A glutamate near the C-terminus stood out at this site, because the starting binder met it with two arginines and a lysine. It belonged to our target, a RidA family protein from Actinomycetes, and the binder was a 72-residue minibinder. Every structure here was computed, and every outcome reflects a predicted interface rather than a measured affinity.

The target sequence: MRPSTPPPAPTRYRDGTSWEAWAGYSRAARAGTFISVSGTTAPQGAERFPGDTYGQTAAALRRVIEAVEALGGVDSDITRTRILLVPGADVDAASRAHREILGHVAPANSLYFVAGLVGEGLLVEVEADAVLAPGMAVSEDQAVPG

The starting binder: SDDERAERKQRILAKAMKIAREFLEAQGEDVDSAEELPVDDDNVYVYKLKNYIVYIEYDPDENTATVTIRER

In silico complex, binder last:
């Protein structure tokens, strides 16, 4: 039996906010075929979508998809979403945004009210996971077709 | 040596890029317009095209690259 080697460090994607460096996190991380996407809000969501749960959810989900793409996936690789809402946010609006953007994927979904989100005017935060198929290997000798 | 390792990496990446380019051009993609997406890994290269994501990862221990091309 071979001794186990430590798994390689995850590949990380950061979309350039100072919070990532300051708090020590990435927008998303990939280990092998598994991608984890951090809790994600709409960019400038309080200003761009004030009181607008649908708009904040849709923008957050698009940002999640961008993070998955940056790590080699596509939206259909998303297996899990979690929608975190502040109390009083419009649940039906969040669900509509999720259906419109990821309904063709139909990931496992959880939707929760939380006590609050970090940032005034933020109504929605989304987490996601994705699982990818392995890619095709290439070496000096020749490519190995998948 | 460090020079030999760098040259090998470059040769393998060039093969991987050629395979990806040939596939994408056959699909009608404008490969020269691809957007390189930033990742925090010197061995990973990600390109976004209109209809595809390309993910290339070099493994320096195995001297291989993995190419993934996904339709968006």
């Amino acid at each position: 039996m071979r001794p186990s080697t430590p798994p390689p460090a995850p590949t990380r994607y950061r979309d350039g906010t100072s919070w990532e460096a300051w708090a020590g996190y990435s927008r998303a991380a990939r280990a092998g075929t598994f991608i984890s996407v951090s809790g994600t809000t709409a960019p400038q969501g309080a200003e761009r979508f004030p009181g607008d749960t649908y708009g904040q959810t849709a923008a957050a989900l698009r940002r999640v998809i961008e993070a998955v793409e940056a790590l080699g996936g596509v939206d259909s690789d998303i297996t899990r979403t979690r929608i975190l809402l502040v109390p009083g946010a419009d649940v039906d609006a969040a669900s509509r945004a999720h259906r419109e953007i990821l309904g063709h994927v139909a990931p496992a979904n959880s939707l929760y009210f939380v006590a609050g989100l970090v940032g005034e005017g933020l109504l929605v935060e989304v987490e996601a996971d994705a699982v990818l198929a392995p890619g095709m290997a290439v070496s000096e000798d020749q490519a190995v077709p998948g | 040596s460090d020079d030999e390792r760098a040259e090998r990496k470059q040769r393998i990446l060039a093969k991987a890029m050629k395979i990806a380019r040939e596939f994408l051009e056959a699909q009608g993609e404008d490969v020269d317009s691809a957007e390189e997406l930033p990742v925090d890994d010197d061995n990973v290269y990600v390109y976004k095209l209109k209809n595809y994501i390309v993910y290339i990862e070099y493994d320096p221990d195995e001297n291989t690259a993995t190419v993934t091309i996904r339709e968006r």

That glutamate was target E140. The binder's first helix lay along the tail that carries it, and the third strand paired with the backbone of target M136 and V138. The other strands covered the end of a target helix, around E69 to G72, while a loop reached target T11 and R12.

## Step 1: I19T and I53E

We began with I19T and I53E. Binder I19 had packed against target M136 and V138, and I53 against target E69 and G72. The variant ranked lower than the start, and no reliable binding pose emerged. Both edits made hydrophobic contacts polar, and E53 may also have been repelled by target E69.

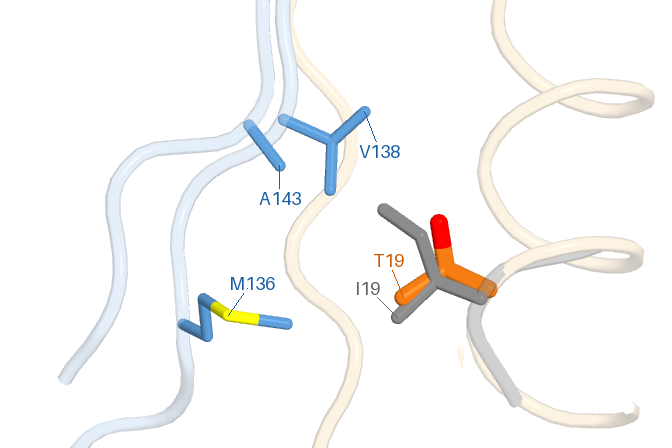
I19T laid onto the earlier pose near target M136 and V138, with the old side chain gray, the new one orange and target residues blue. Each close-up shows one of several predicted models, with close polar atoms joined by dashes; the text follows the consensus of the predictions, so the two can differ.

## Step 2: I19V and P38D

Next, I19V shortened the same isoleucine, and P38D replaced a loop proline that only grazed target Y13. The ranking hardly moved, so the start remained the current lead. V19 barely reached target M136 and V138, and D38 stayed at the fringe. Close packing at position 19 seemed dispensable.

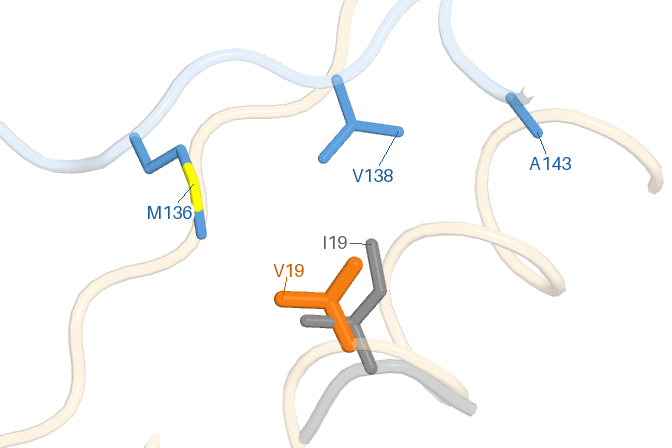
I19V beside target M136, V138 and A143.

## Step 3: I12V and Y55R

I12V trimmed a residue resting on target E140, while Y55R replaced a tyrosine lying against target R30, L71 and G72. This variant ranked about level with the current lead and was set aside. The pose shifted, and V12 still touched target E140. R55 sat near the like charge of target R30, but packed against L132 and hydrogen-bonded to the A133 backbone. Gains and losses across the interface may have cancelled.

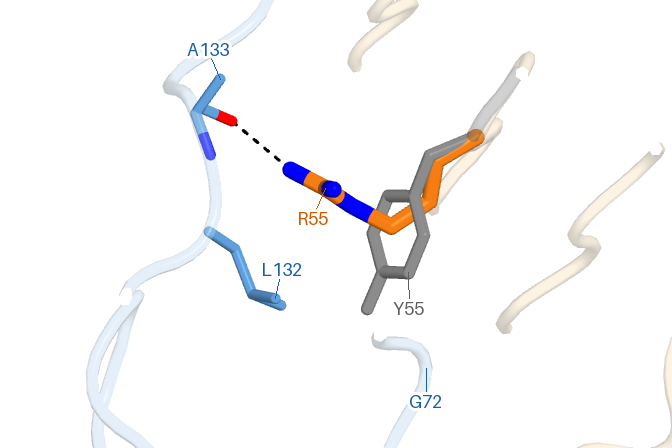
Y55R near target G72, L132 and A133, with the old binder laid onto the new pose.

## Step 4: I53Y and A65Y

I53Y put an aromatic ring where isoleucine had met target E69 and G72. A65Y added another at an alanine whose backbone paired with target V138. The design was expected to be a weaker binder, and the model could not place it with confidence. Either ring might have crowded a close-fitting surface.

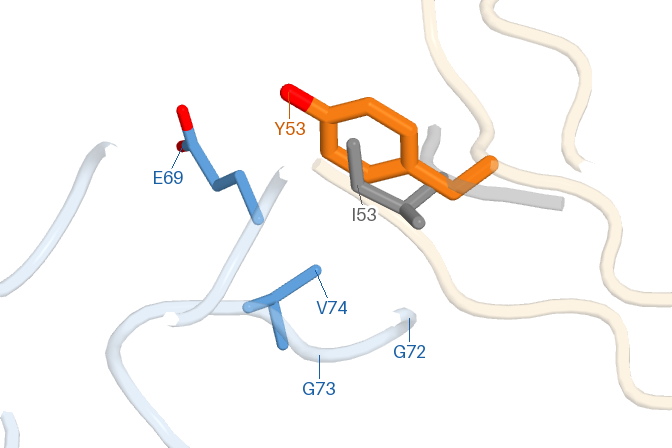
I53Y beside target E69, G72 and V74.

## Step 5: L37R and A65Q

L37R changed a loop leucine touching target A70, and A65Q again enlarged the alanine opposite target V138. The modelled interface deteriorated, leaving no dependable pose. Backbone hydrogen bonds need the chains close together, so glutamine may have obstructed the pairing, though losing the leucine could also have mattered.

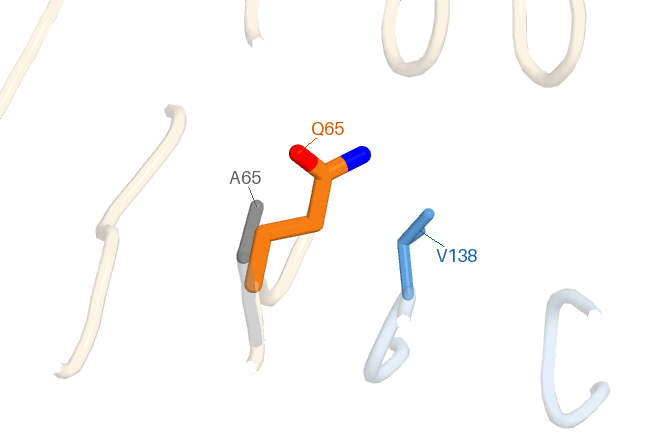
A65Q laid onto the earlier pose, next to target V138.

## Step 6: R8Y and D40S

R8Y and D40S removed two salt bridges, from binder R8 to target E140 and from binder D40 to target R14. D40 had also paired with the target R12 backbone. The ranking was essentially unchanged, and neither edit was kept. Y8 found target V144 and P145, while S40 preserved the backbone pairing and added a hydrogen bond there. These contacts perhaps compensated, or the bridges contributed little.

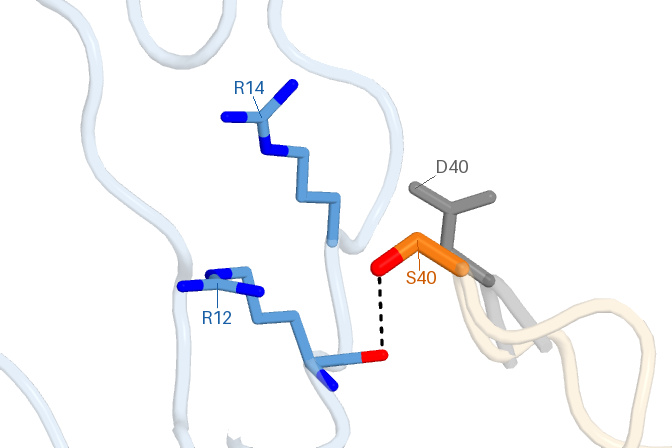
D40S beside target R12 and R14.

## Step 7: Y55R and A65P

Y55R again removed the ring from target R30, L71 and G72, this time with A65P at the pairing with target V138. The pair ranked lower, with no trustworthy pose. Since Y55R had been tolerated in step 3, proline was the likelier cause: it lacks the backbone amide hydrogen that strand pairing uses.

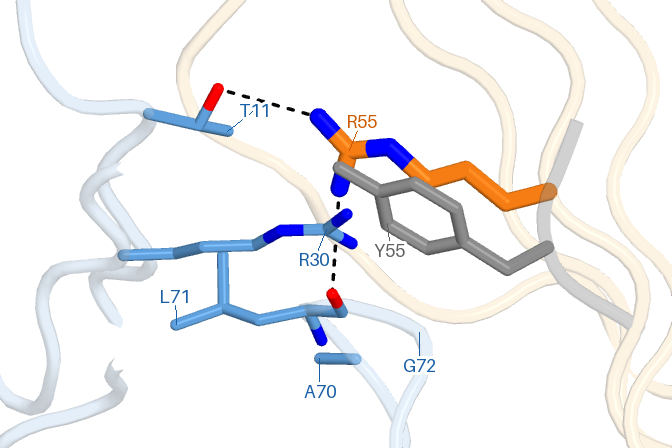
Y55R among target R30, L71 and G72.

## Step 8: Y55E and R70L

Y55E made that same tyrosine position acidic. R70L replaced an arginine that touched target V74 and formed a salt bridge with target D77. Predicted binding weakened, and the binder's placement became uncertain. Glutamate might have complemented target R30, but it was probably a poor cover for L71 and G72. The two edits could not be separated.

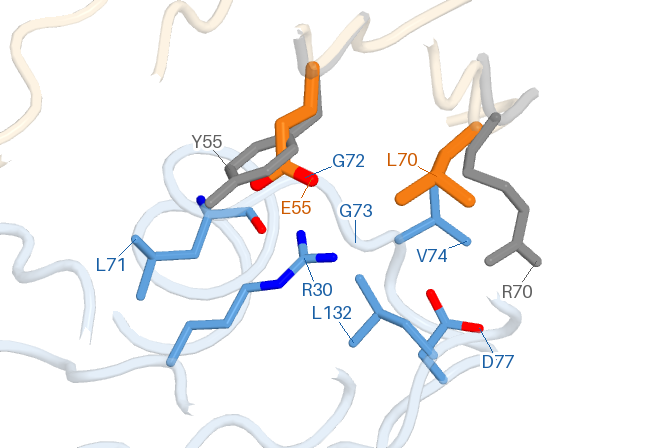
R70L and Y55E laid onto the earlier pose, near target R30, L71, V74 and D77.

## Step 9: D40F and I53R

D40F altered the aspartate at target R12 and R14, and I53R the isoleucine over target E69 and G72. This design ranked below the current lead and had no convincing pose. Every variant replacing I53 had now fared poorly, suggesting that its compact hydrophobic shape mattered, although each carried another edit.

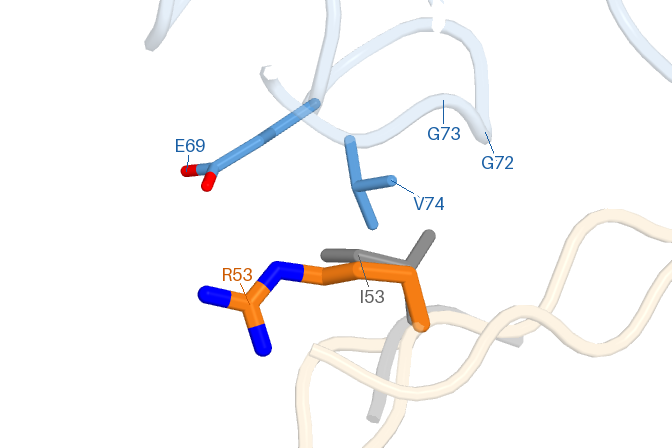
I53R beside target E69, G72 and V74.

## Step 10: L37Y and R70S

L37Y enlarged the leucine on target A70, while R70S shortened the arginine at target V74 and D77. The modelled interface improved greatly, and this became the current lead. Y37 spread across target E66, E69 and A70 and hydrogen-bonded to E66. S70 still touched target V74, without the salt bridge. Tyrosine plausibly suited this helix by combining a broad ring with a polar tip, but serine may have contributed too.

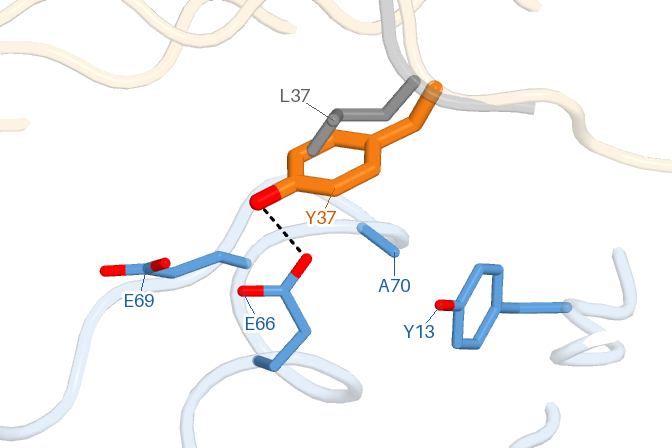
L37Y against target E66, E69 and A70.

## Step 11: V44I and N63K

V44I extended a valine packed against target T11, and N63K changed an asparagine that just brushed target V138 and S139. The result was expected to bind more weakly. I44 retained its contact and K63 stayed peripheral, but binder D41 lost its hydrogen bond and packing with target T11. The extra methyl group may have disturbed that arrangement.

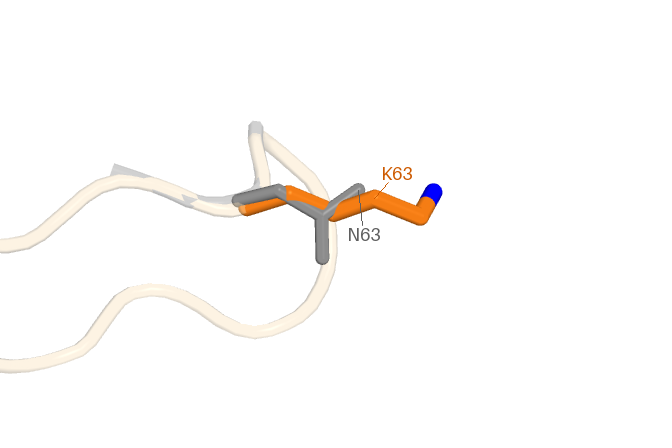
N63K, with no target residue close enough to be drawn.

## Step 12: P38E and T64V

P38E and T64V changed two marginal contacts, the proline near target Y13 and a threonine that by now scarcely touched target V138 and S139. The variant ranked higher and became the current lead. E38 remained marginal, whereas V64 packed against target A137. Exchanging a hydroxyl for a methyl probably suited that small nonpolar neighbour, though its effect was not isolated.

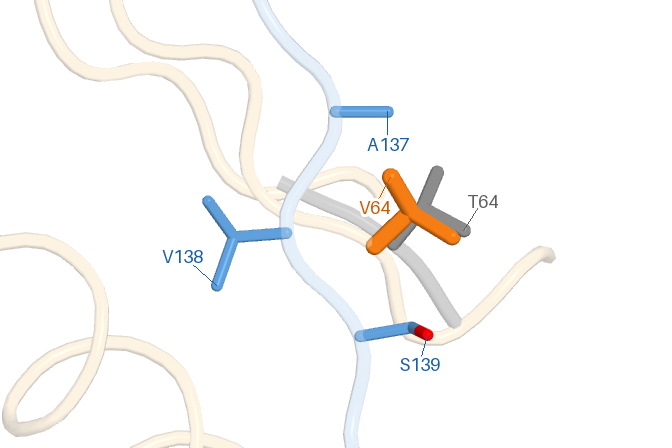
T64V beside target A137, V138 and S139.

## Step 13: K15N and K48P

K15N replaced a lysine that lay on target V138 and hydrogen-bonded to the S139 backbone. K48P removed one bridging target E66 and E69. The modelled interface deteriorated. N15 still bonded to the target backbone, but P48 made no lasting contact, and binder Y37 lost its hydrogen bond to target E66. Losing the charge pairs, or distorting a strand with proline, could explain the decline.

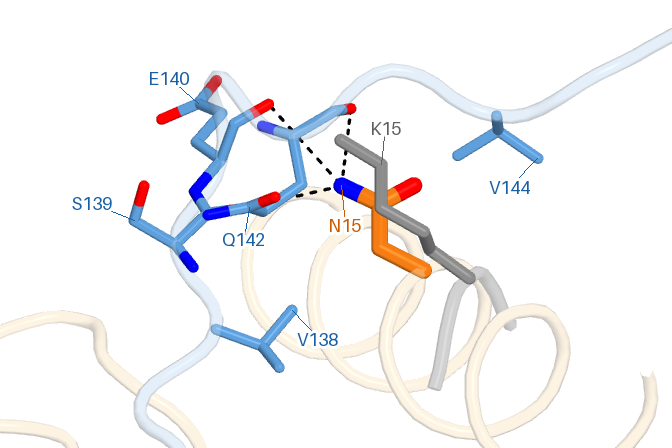
K15N beside target V138, S139 and E140.

## Step 14: A65S and R72H

A65S added a hydroxyl at the pairing with target V138, and R72H replaced an arginine salt-bridged to target E69. The design ranked far lower, and no pose was credible. Even serine may have been too large or polar here, while a mostly neutral histidine would be a poor substitute for arginine's charge.

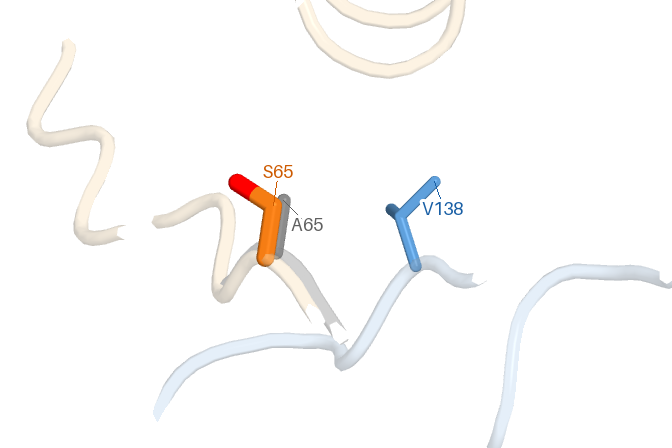
A65S next to target V138.

## Step 15: Y37L and V64L

Y37L restored leucine where tyrosine had covered target E66, E69 and A70, and V64L enlarged the valine on target A137. A weaker binder was predicted. L37 reached only target A70, L64 touched target S139 instead, and binder K48 lost its bridge to target E66. This supported a role for tyrosine and valine without apportioning it.

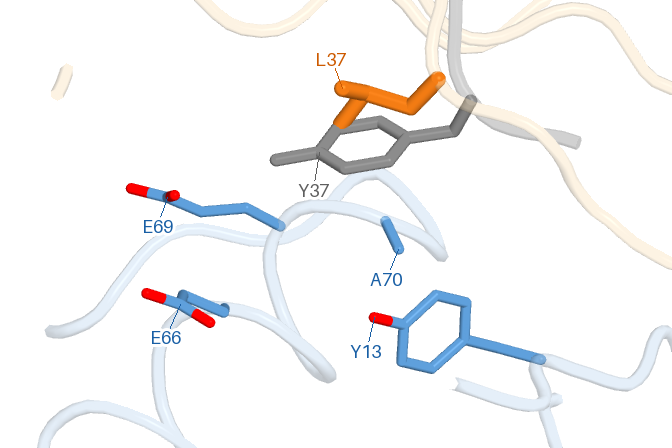
Y37L beside target E66, E69 and A70.

## Step 16: R11Q and Y55R

R11Q removed a salt bridge to target E140, and Y55R once more replaced the ring on target R30, L71 and G72. The variant ranked lower. Q11 hardly touched target E140. R55 again reached target L132 and A133 while sitting close to R30, which gained a bridge to binder E57. Given step 3, the lost R11 bridge was a plausible cause, though the surrounding design had changed since then.

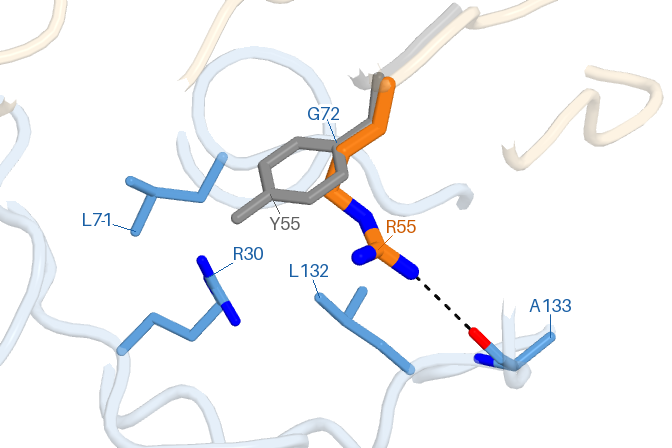
Y55R near target R30, G72, L132 and A133.

## Step 17: D41N and V46T

D41N neutralized an aspartate hydrogen-bonded to target T11, and V46T changed a valine resting on target A70. The modelled interface improved, giving a new current lead. N41 kept the same contacts, while T46 preserved the packing and added a hydrogen bond to the target A70 backbone. Carbonyls at a helix end often lack partners, so that hydroxyl offered a likely explanation, although D41N may also have helped.

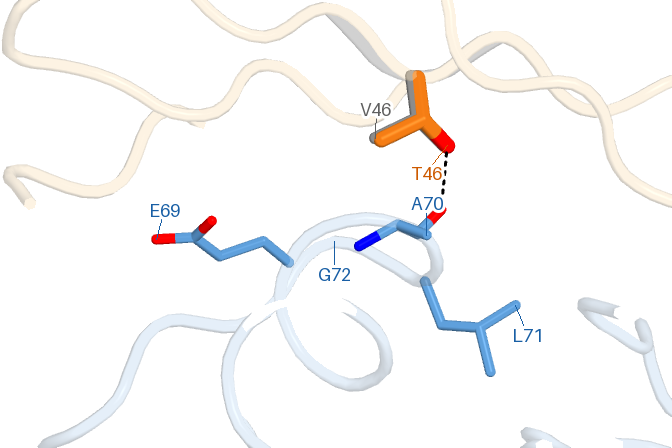
V46T beside target A70, L71 and G72.

## Step 18: I12V and T68N

I12V shortened the isoleucine on target S139 and E140, and T68N replaced a threonine skimming target A133 and G135. Predicted binding stayed much the same, so the current lead stood. V12 touched only target E140, and N68 bonded to the target A133 backbone. At target E140, binder N63 gained a hydrogen bond while R8 lost its bridge, perhaps an even trade.

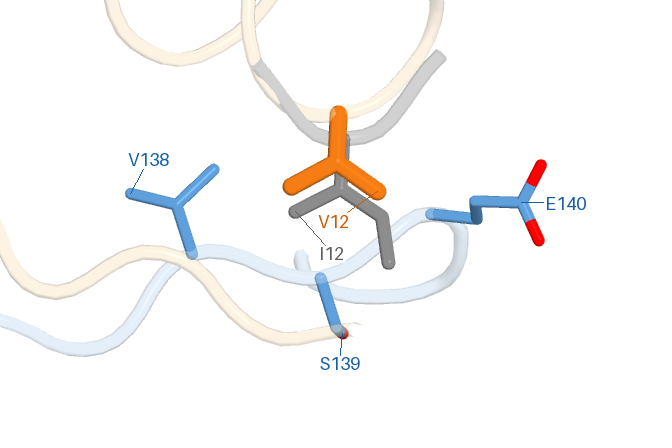
I12V beside target V138, S139 and E140.

## Step 19: K15L and I19E

K15L replaced the lysine contacting target V138 and the backbone of S139 and E140. I19E changed the isoleucine on target M136 and V138. The ranking showed no real difference, and neither edit was adopted. Both new residues made only glancing contact, suggesting that these positions contributed little and that I53E was the likelier problem in step 1.

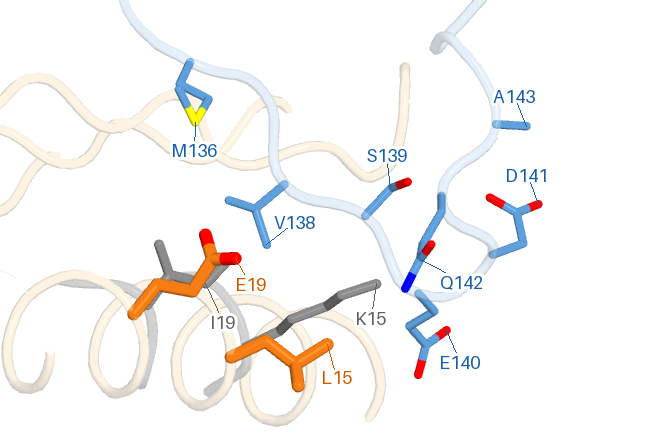
K15L and I19E along target M136, V138, S139 and E140.

## What the predictions favor

The best design came from step 17 and carried L37Y, P38E, D41N, V46T, T64V and R70S. It ranked far higher than the start, with a confidently predicted interface.

Its sequence: SDDERAERKQRILAKAMKIAREFLEAQGEDVDSAEEYEVDNDNVYTYKLKNYIVYIEYDPDENVATVTISER

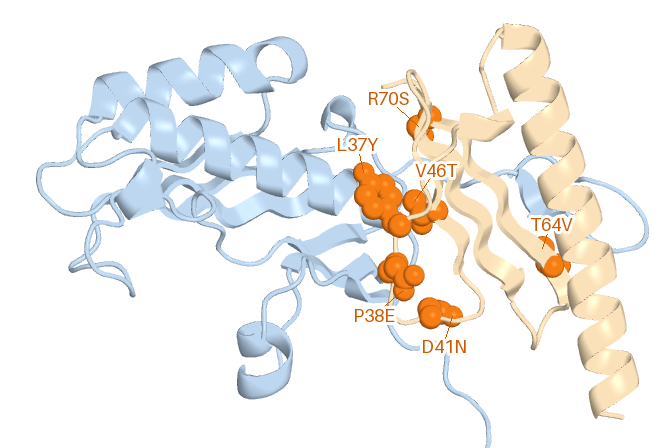
The final complex, with the target pale blue, the binder pale orange and side chains differing from the start as orange spheres.

Because edits came in pairs, individual preferences remain inferences. Along the target's tail, the predictions favored backbone pairing through binder A65 and V67, with alanine at 65 and valine at 64 against target A137. They also favored keeping binder R11 opposite target E140, whereas binder positions 8, 12, 15 and 19 were more forgiving.

At the target helix, they favored tyrosine at binder position 37, threonine at 46, isoleucine at 53, and positive charges at 48 and 72 facing target E66 and E69. Neither replacement for binder Y55 brought a gain, and serine sufficed at 70. Near target T11 and R12, they favored the backbone pairing at binder 40, a small hydrogen-bonding residue at 41 and valine at 44. The changes to avoid, by these predictions, were proline in the contacting strands, anything larger than alanine at 65, and charge or a large ring at 53.